Substitutions in a nanobody against a helix-turn-helix DNA binding domain protein

The target was a helix-turn-helix DNA binding domain protein, possibly a single domain of it: MKVTVTAEWQEFHRNDVHGHRVEVAGYTAVVEQVSKADWKNGDYSPVWQLTVLQDHLRIVEVGQRDTLQDAKSAAETVIQADIQRNYNGAV

The starting binder was a 116-residue nanobody: EVQLVESGGGLVQPGRSLTLSCAASGFLSGFNLVGWYRQAPGKQRELVAAISYGSTYYADSVKGRFTISRDNAKNSIYLQMNSLRPEDTALYYCAAYDSDEIGFYWGQGTQVTVSS

The site lay mostly on the target's strands, with charged residues (R14, R21, E23, E32), hydrophobic ones (L53, L57, I59, V62) and a loop histidine, H56. The nanobody met it mainly through its third binding loop, CDR3, and its framework. Numbering is sequential along each chain rather than by antibody convention.

Every structure and outcome here was computed, and none was measured. Each candidate was made from the running best, initially the starting binder, and its substitutions were carried forward only if it ranked higher.

1. G30R/I102L changed the binder's G30 in CDR1, which had no steady target contact, and I102 in CDR3, which rested against target R21, E23, T28 and H56. In the prediction, the pair rendered the binder far less sticky. No reliable pose emerged to explain the drop, and this candidate could not separate the two substitutions.

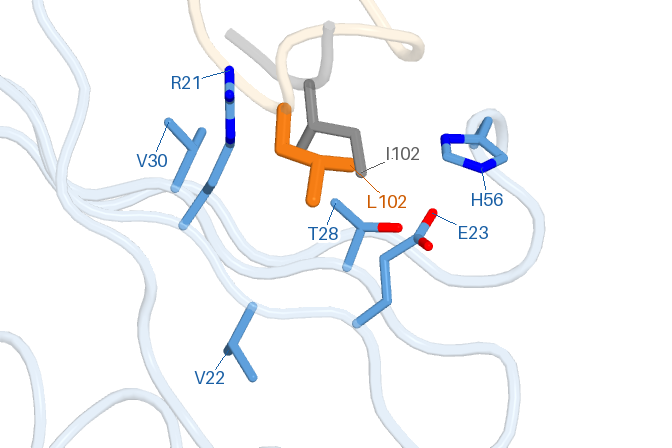
I102L is overlaid on the earlier design's pose, with the old side chain gray, the new one orange and target residues, including R21, E23, T28 and H56, blue. Here and below, any dashes link polar atoms that lie close in one sampled model; the text follows the consensus of the predictions, so the two can differ.

2. N32Y/G103R replaced CDR1's N32, which grazed target H56 and L57, and CDR3's G103, whose backbone hydrogen-bonded to target R14. Against the running best, its predicted binding was judged far worse. The binder could not be placed with confidence. An arginine may have been too bulky so near R14, or repelled by it, though N32Y could also have contributed.

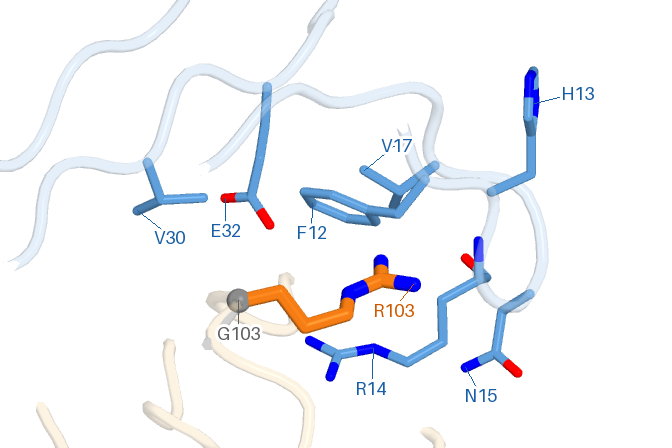
G103R is overlaid on the earlier design's pose near target F12, R14, N15 and E32.

3. Y97F removed the hydroxyl from a CDR3 tyrosine that lay against target L53 and H56 and hydrogen-bonded to H56. The model suggested that this left affinity lower than before. The new pose was uncertain, but since phenylalanine keeps the ring, the hydroxyl and its bond to H56 probably mattered.

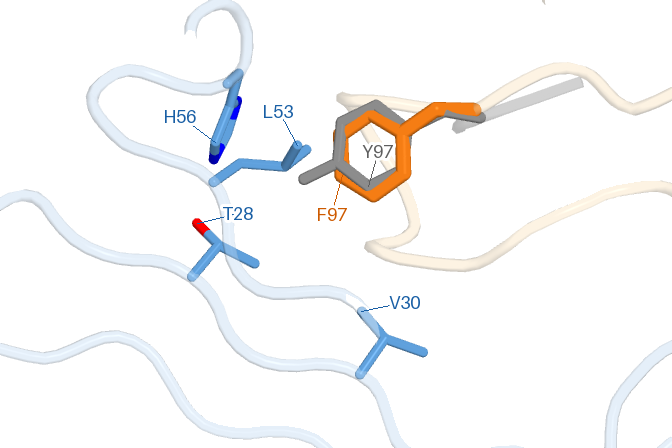
Y97F is shown with target T28, V30, L53 and H56.

4. D98L/E101M made two acidic CDR3 residues hydrophobic. Both had formed salt bridges with target R14, and the backbone of E101 had bonded to target R21. Predicted affinity went down. No dependable pose resulted, but neither new side chain can pair with arginine's positive charge, which likely explained the loss.

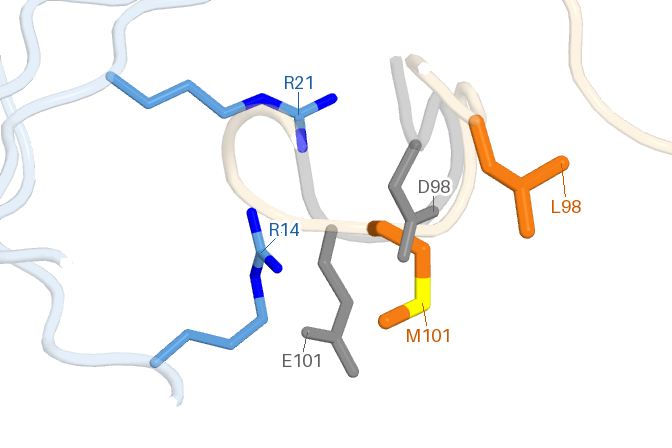
D98L and E101M appear beside target R14 and R21.

5. Y97F/S99E removed the hydroxyl that bonded to target H56 and put an acid in place of CDR3's S99, which also touched H56. The pair made the modelled binder less sticky, and its contacts could not be read reliably. Y97F had been unfavorable alone, so the glutamate's role stayed unclear.

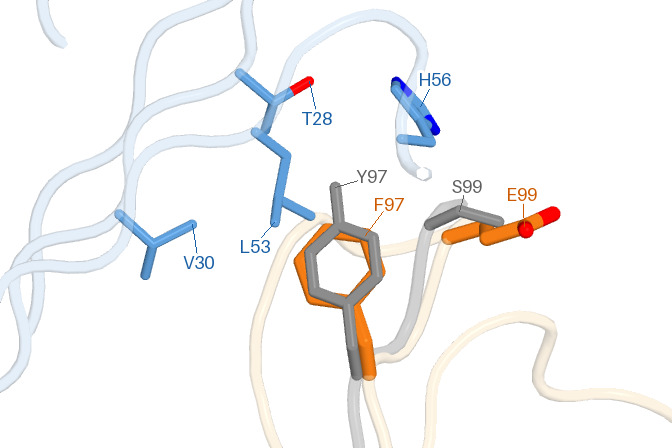
Y97F and S99E are shown with target T28, V30, L53 and H56.

6. L33F enlarged a CDR1 leucine that sat against target L53 and I59. Its predicted binding was judged about equal to that of the running best, so leucine stayed. F33 touched I59 but no longer L53, while binder S52 gained a hydrogen bond to the backbone of target L57. The gain and loss may have cancelled.

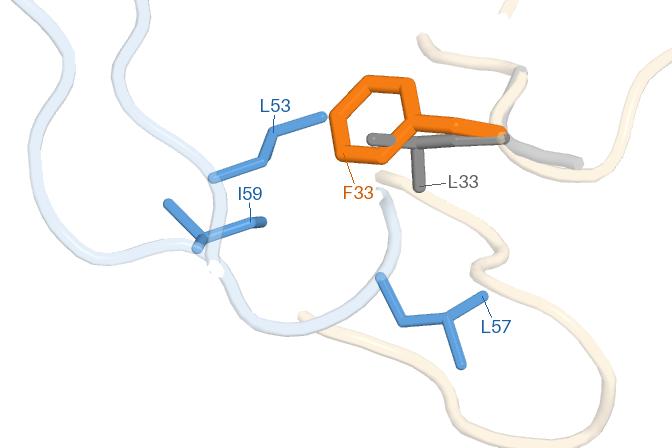
L33F appears with target L53, L57 and I59.

7. G30R alone put arginine at the CDR1 position that lacked steady target contact. The model suggested that affinity was higher than before, and this candidate became the running best. R30 found no lasting partner on the target either, and binder I102 lost its contact with target H56, so the contacts did not explain the gain.

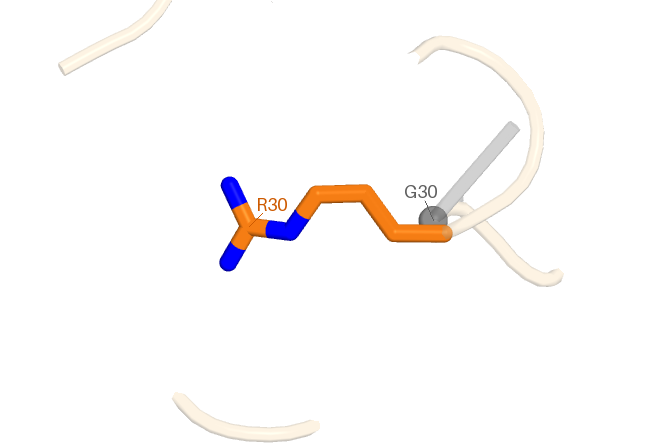
G30R is shown with no target residue close enough to draw.

8. G103Y added a ring to the CDR3 glycine whose backbone bonded to target R14. Computed affinity fell. Y103 lay against target F12 and R14 and hydrogen-bonded to R14, while binder Y105 traded packing against R14 for a hydrogen bond. However, binder F104 lost its backbone bond to target E32, and binder P41 lost contact with target D38. Making room for a large side chain may have displaced other parts of the interface.

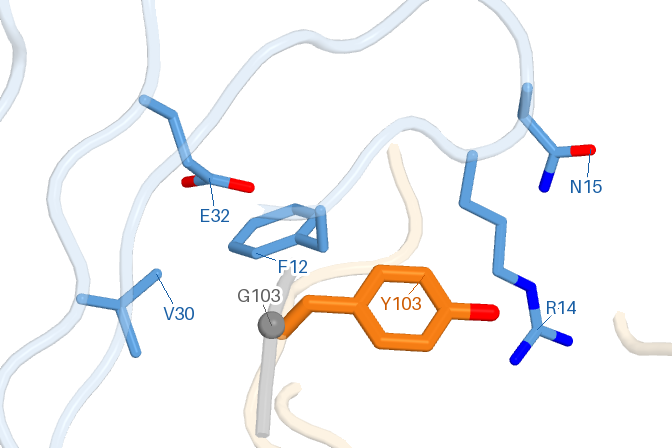
G103Y is shown near target F12, R14, N15 and E32.

9. Y97F/S99N altered the two CDR3 residues that met target H56, Y97 through its ring and hydroxyl and S99 through packing. The pair rendered the binder far less sticky in the prediction, with no trustworthy pose. The missing hydroxyl probably contributed, but the asparagine's share was not isolated.

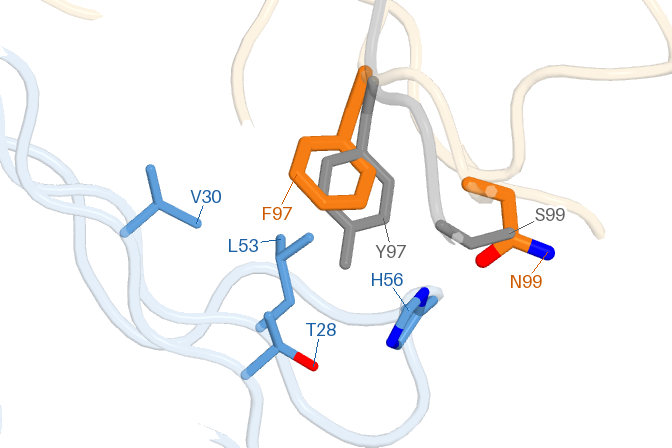
Y97F and S99N appear with target T28, V30, L53 and H56.

10. S52M/Y57V changed two CDR2 residues: S52, which only brushed target L57, and Y57, which leaned on target I59. Its predicted binding was judged better, and both substitutions joined G30R in the running best. M52 settled against target L57 and I59, whereas V57 had no steady contact. Binder I102 regained target H56, and binder L47 lost target I59. Methionine's flexible, nonpolar side chain plausibly suited this hydrophobic patch, although neither substitution was tested alone.

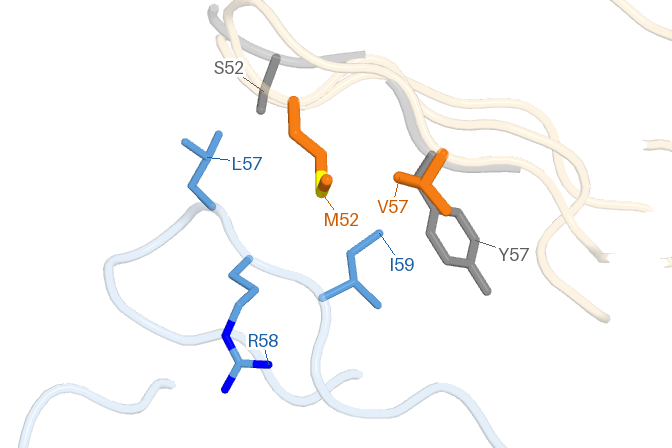
S52M and Y57V are shown with target L57, R58 and I59.

11. Y53W/I102V enlarged a CDR2 ring lying on target L57 and shortened the isoleucine that touched target R21, E23, T28 and H56. The model left affinity about where it was, and neither substitution was kept. W53 still met L57, while V102 touched only R21 and added a backbone bond to it. Binder E101 gained a backbone bond to target R14 as binder D98 lost its salt bridge there. The new bonds may have offset the losses.

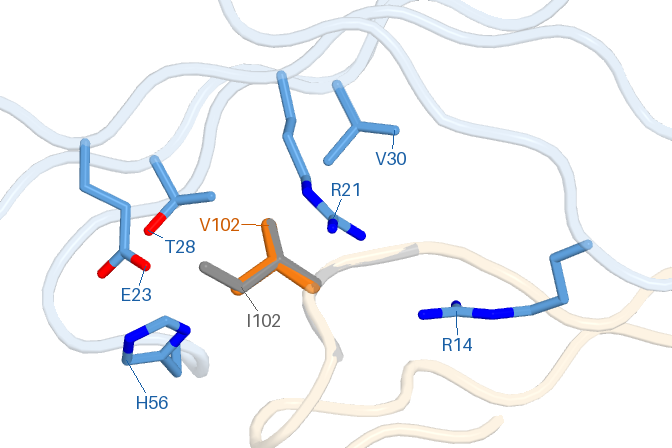
I102V appears among target R14, R21, E23, T28 and H56.

12. I102L alone moved the branch point of the side chain that touched target R21, E23, T28 and H56. Predicted affinity dropped. L102 kept R21, E23 and T28 but lost H56, and the salt bridge between binder D98 and target R14 disappeared. The valine candidate had lost those contacts too without a net penalty, so branching next to the backbone, shared by isoleucine and valine, may have been what mattered.

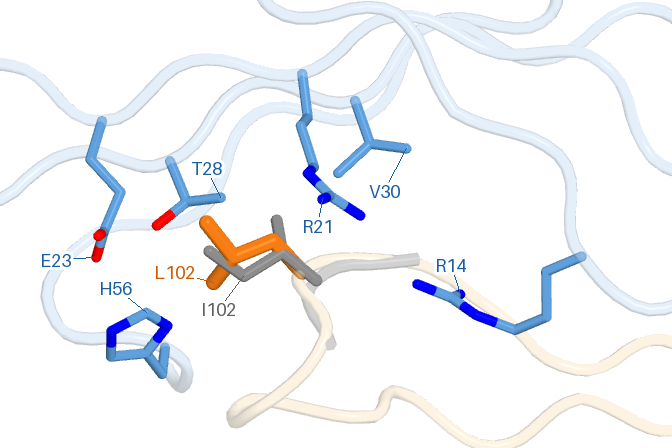
I102L is shown among target R14, R21, E23, T28 and H56.

13. G54R/E101D replaced a CDR2 glycine with no steady target contact and shortened E101, which had a salt bridge to target R14 and a backbone bond to target R21. The pair made the modelled binder stickier and entered the running best. R54 made no lasting contact. D101 formed salt bridges with both arginines, its backbone now bonded to R14, and the backbone of binder I102 bonded to R21. The shorter acid may have fitted the arginines better, though a contribution from G54R could not be excluded.

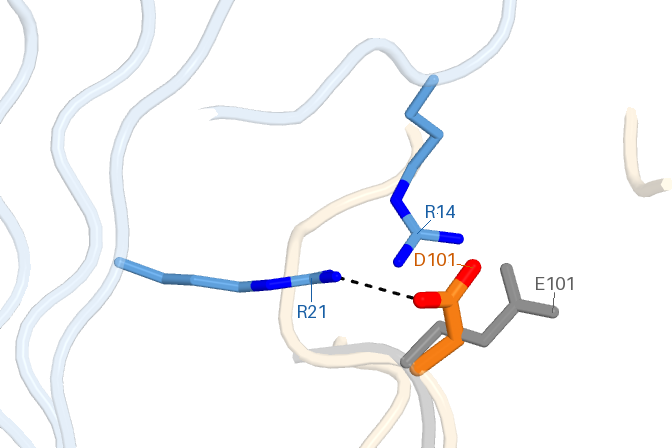
E101D is shown with target R14 and R21.

14. N32F/F104V changed N32, in glancing contact with target L57, and CDR3's F104, which pressed against target E32 and T51 and bonded to E32 through its backbone. Against the running best, its predicted binding was judged far worse. No convincing pose was found. Valine may have been too small to replace the ring, or a bulky residue 32 may have fitted poorly.

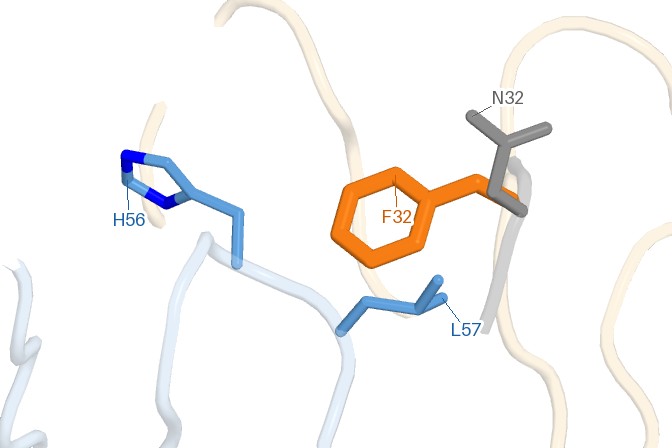
N32F is overlaid on the earlier design's pose beside target H56 and L57.

15. M52S/Y53R put polar residues in place of M52, which covered target L57 and I59, and Y53, which touched L57. The model suggested that affinity was far lower than before and gave no reliable pose. Losing nonpolar cover over this patch was a likely cause, though the two substitutions could not be separated.

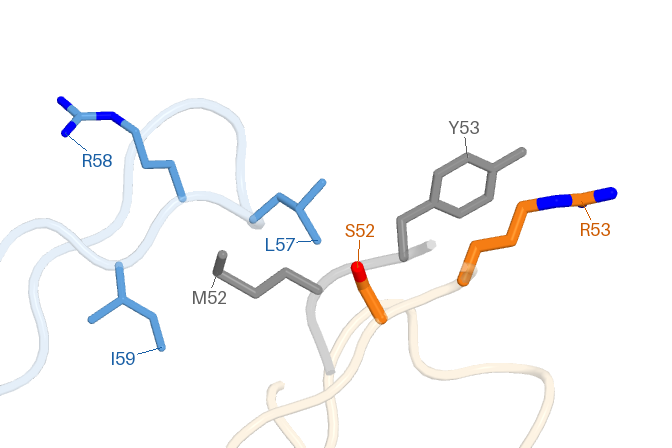
M52S and Y53R are overlaid on the earlier design's pose near target L57, R58 and I59.

16. Y97W enlarged the ring that lay against target L53 and H56 and hydrogen-bonded to H56. Predicted affinity fell sharply. W97 kept those contacts and also reached target T28 and V30, and binder D101 gained a backbone bond to target R21. Binder I102, however, lost target T28 and H56. The larger ring may have crowded out its neighbor, so that added contacts did not mean a better fit.

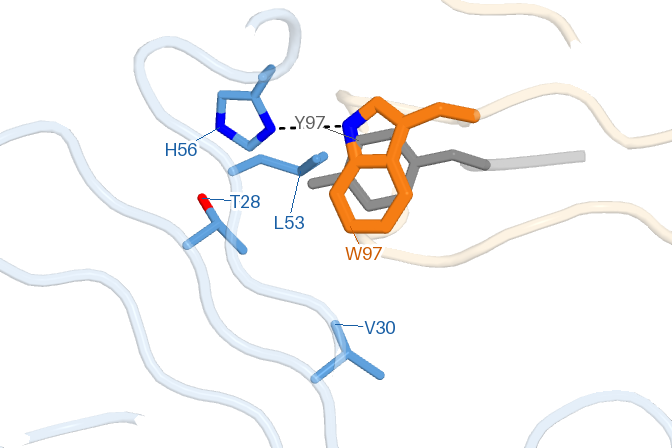
Y97W is shown with target T28, V30, L53 and H56.

The best design overall was candidate 13, which carried G30R/S52M/G54R/Y57V/E101D, ranked far above the start and had a confidently predicted interface: EVQLVESGGGLVQPGRSLTLSCAASGFLSRFNLVGWYRQAPGKQRELVAAIMYRSTVYADSVKGRFTISRDNAKNSIYLQMNSLRPEDTALYYCAAYDSDDIGFYWGQGTQVTVSS

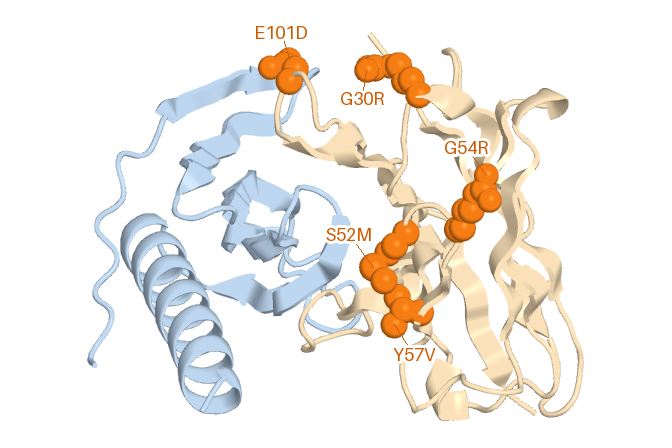
The whole final complex is shown with the target pale blue, the binder pale orange and the side chains that differ from the start as orange spheres.

The predictions favored a closely fitted CDR3. This meant tyrosine at binder position 97 against target L53 and H56, acids at 98 and 101 facing target R14, and aspartate in particular at 101, where it also paired with R21. They also appeared to favor a beta-branched residue at 102, glycine at 103 and, less certainly, phenylalanine at 104. Over target L53, L57 and I59 they favored hydrophobic cover: leucine or phenylalanine at binder position 33, methionine at 52 (introduced with V57) and an aromatic ring at 53. Arginine at 30 helped for no visible reason, and the role of arginine at 54 was unresolved. Framework residues such as Q39, Q44, R45 and W106 also carried the interface but were never varied.

The predictions disfavored removing the hydroxyl or enlarging the ring at binder position 97, leucine at 102 and bulk at 103. On the weaker evidence of paired substitutions, they also disfavored aromatic residues at 32, hydrophobic replacements for the two acids, and polar replacements at 52 and 53.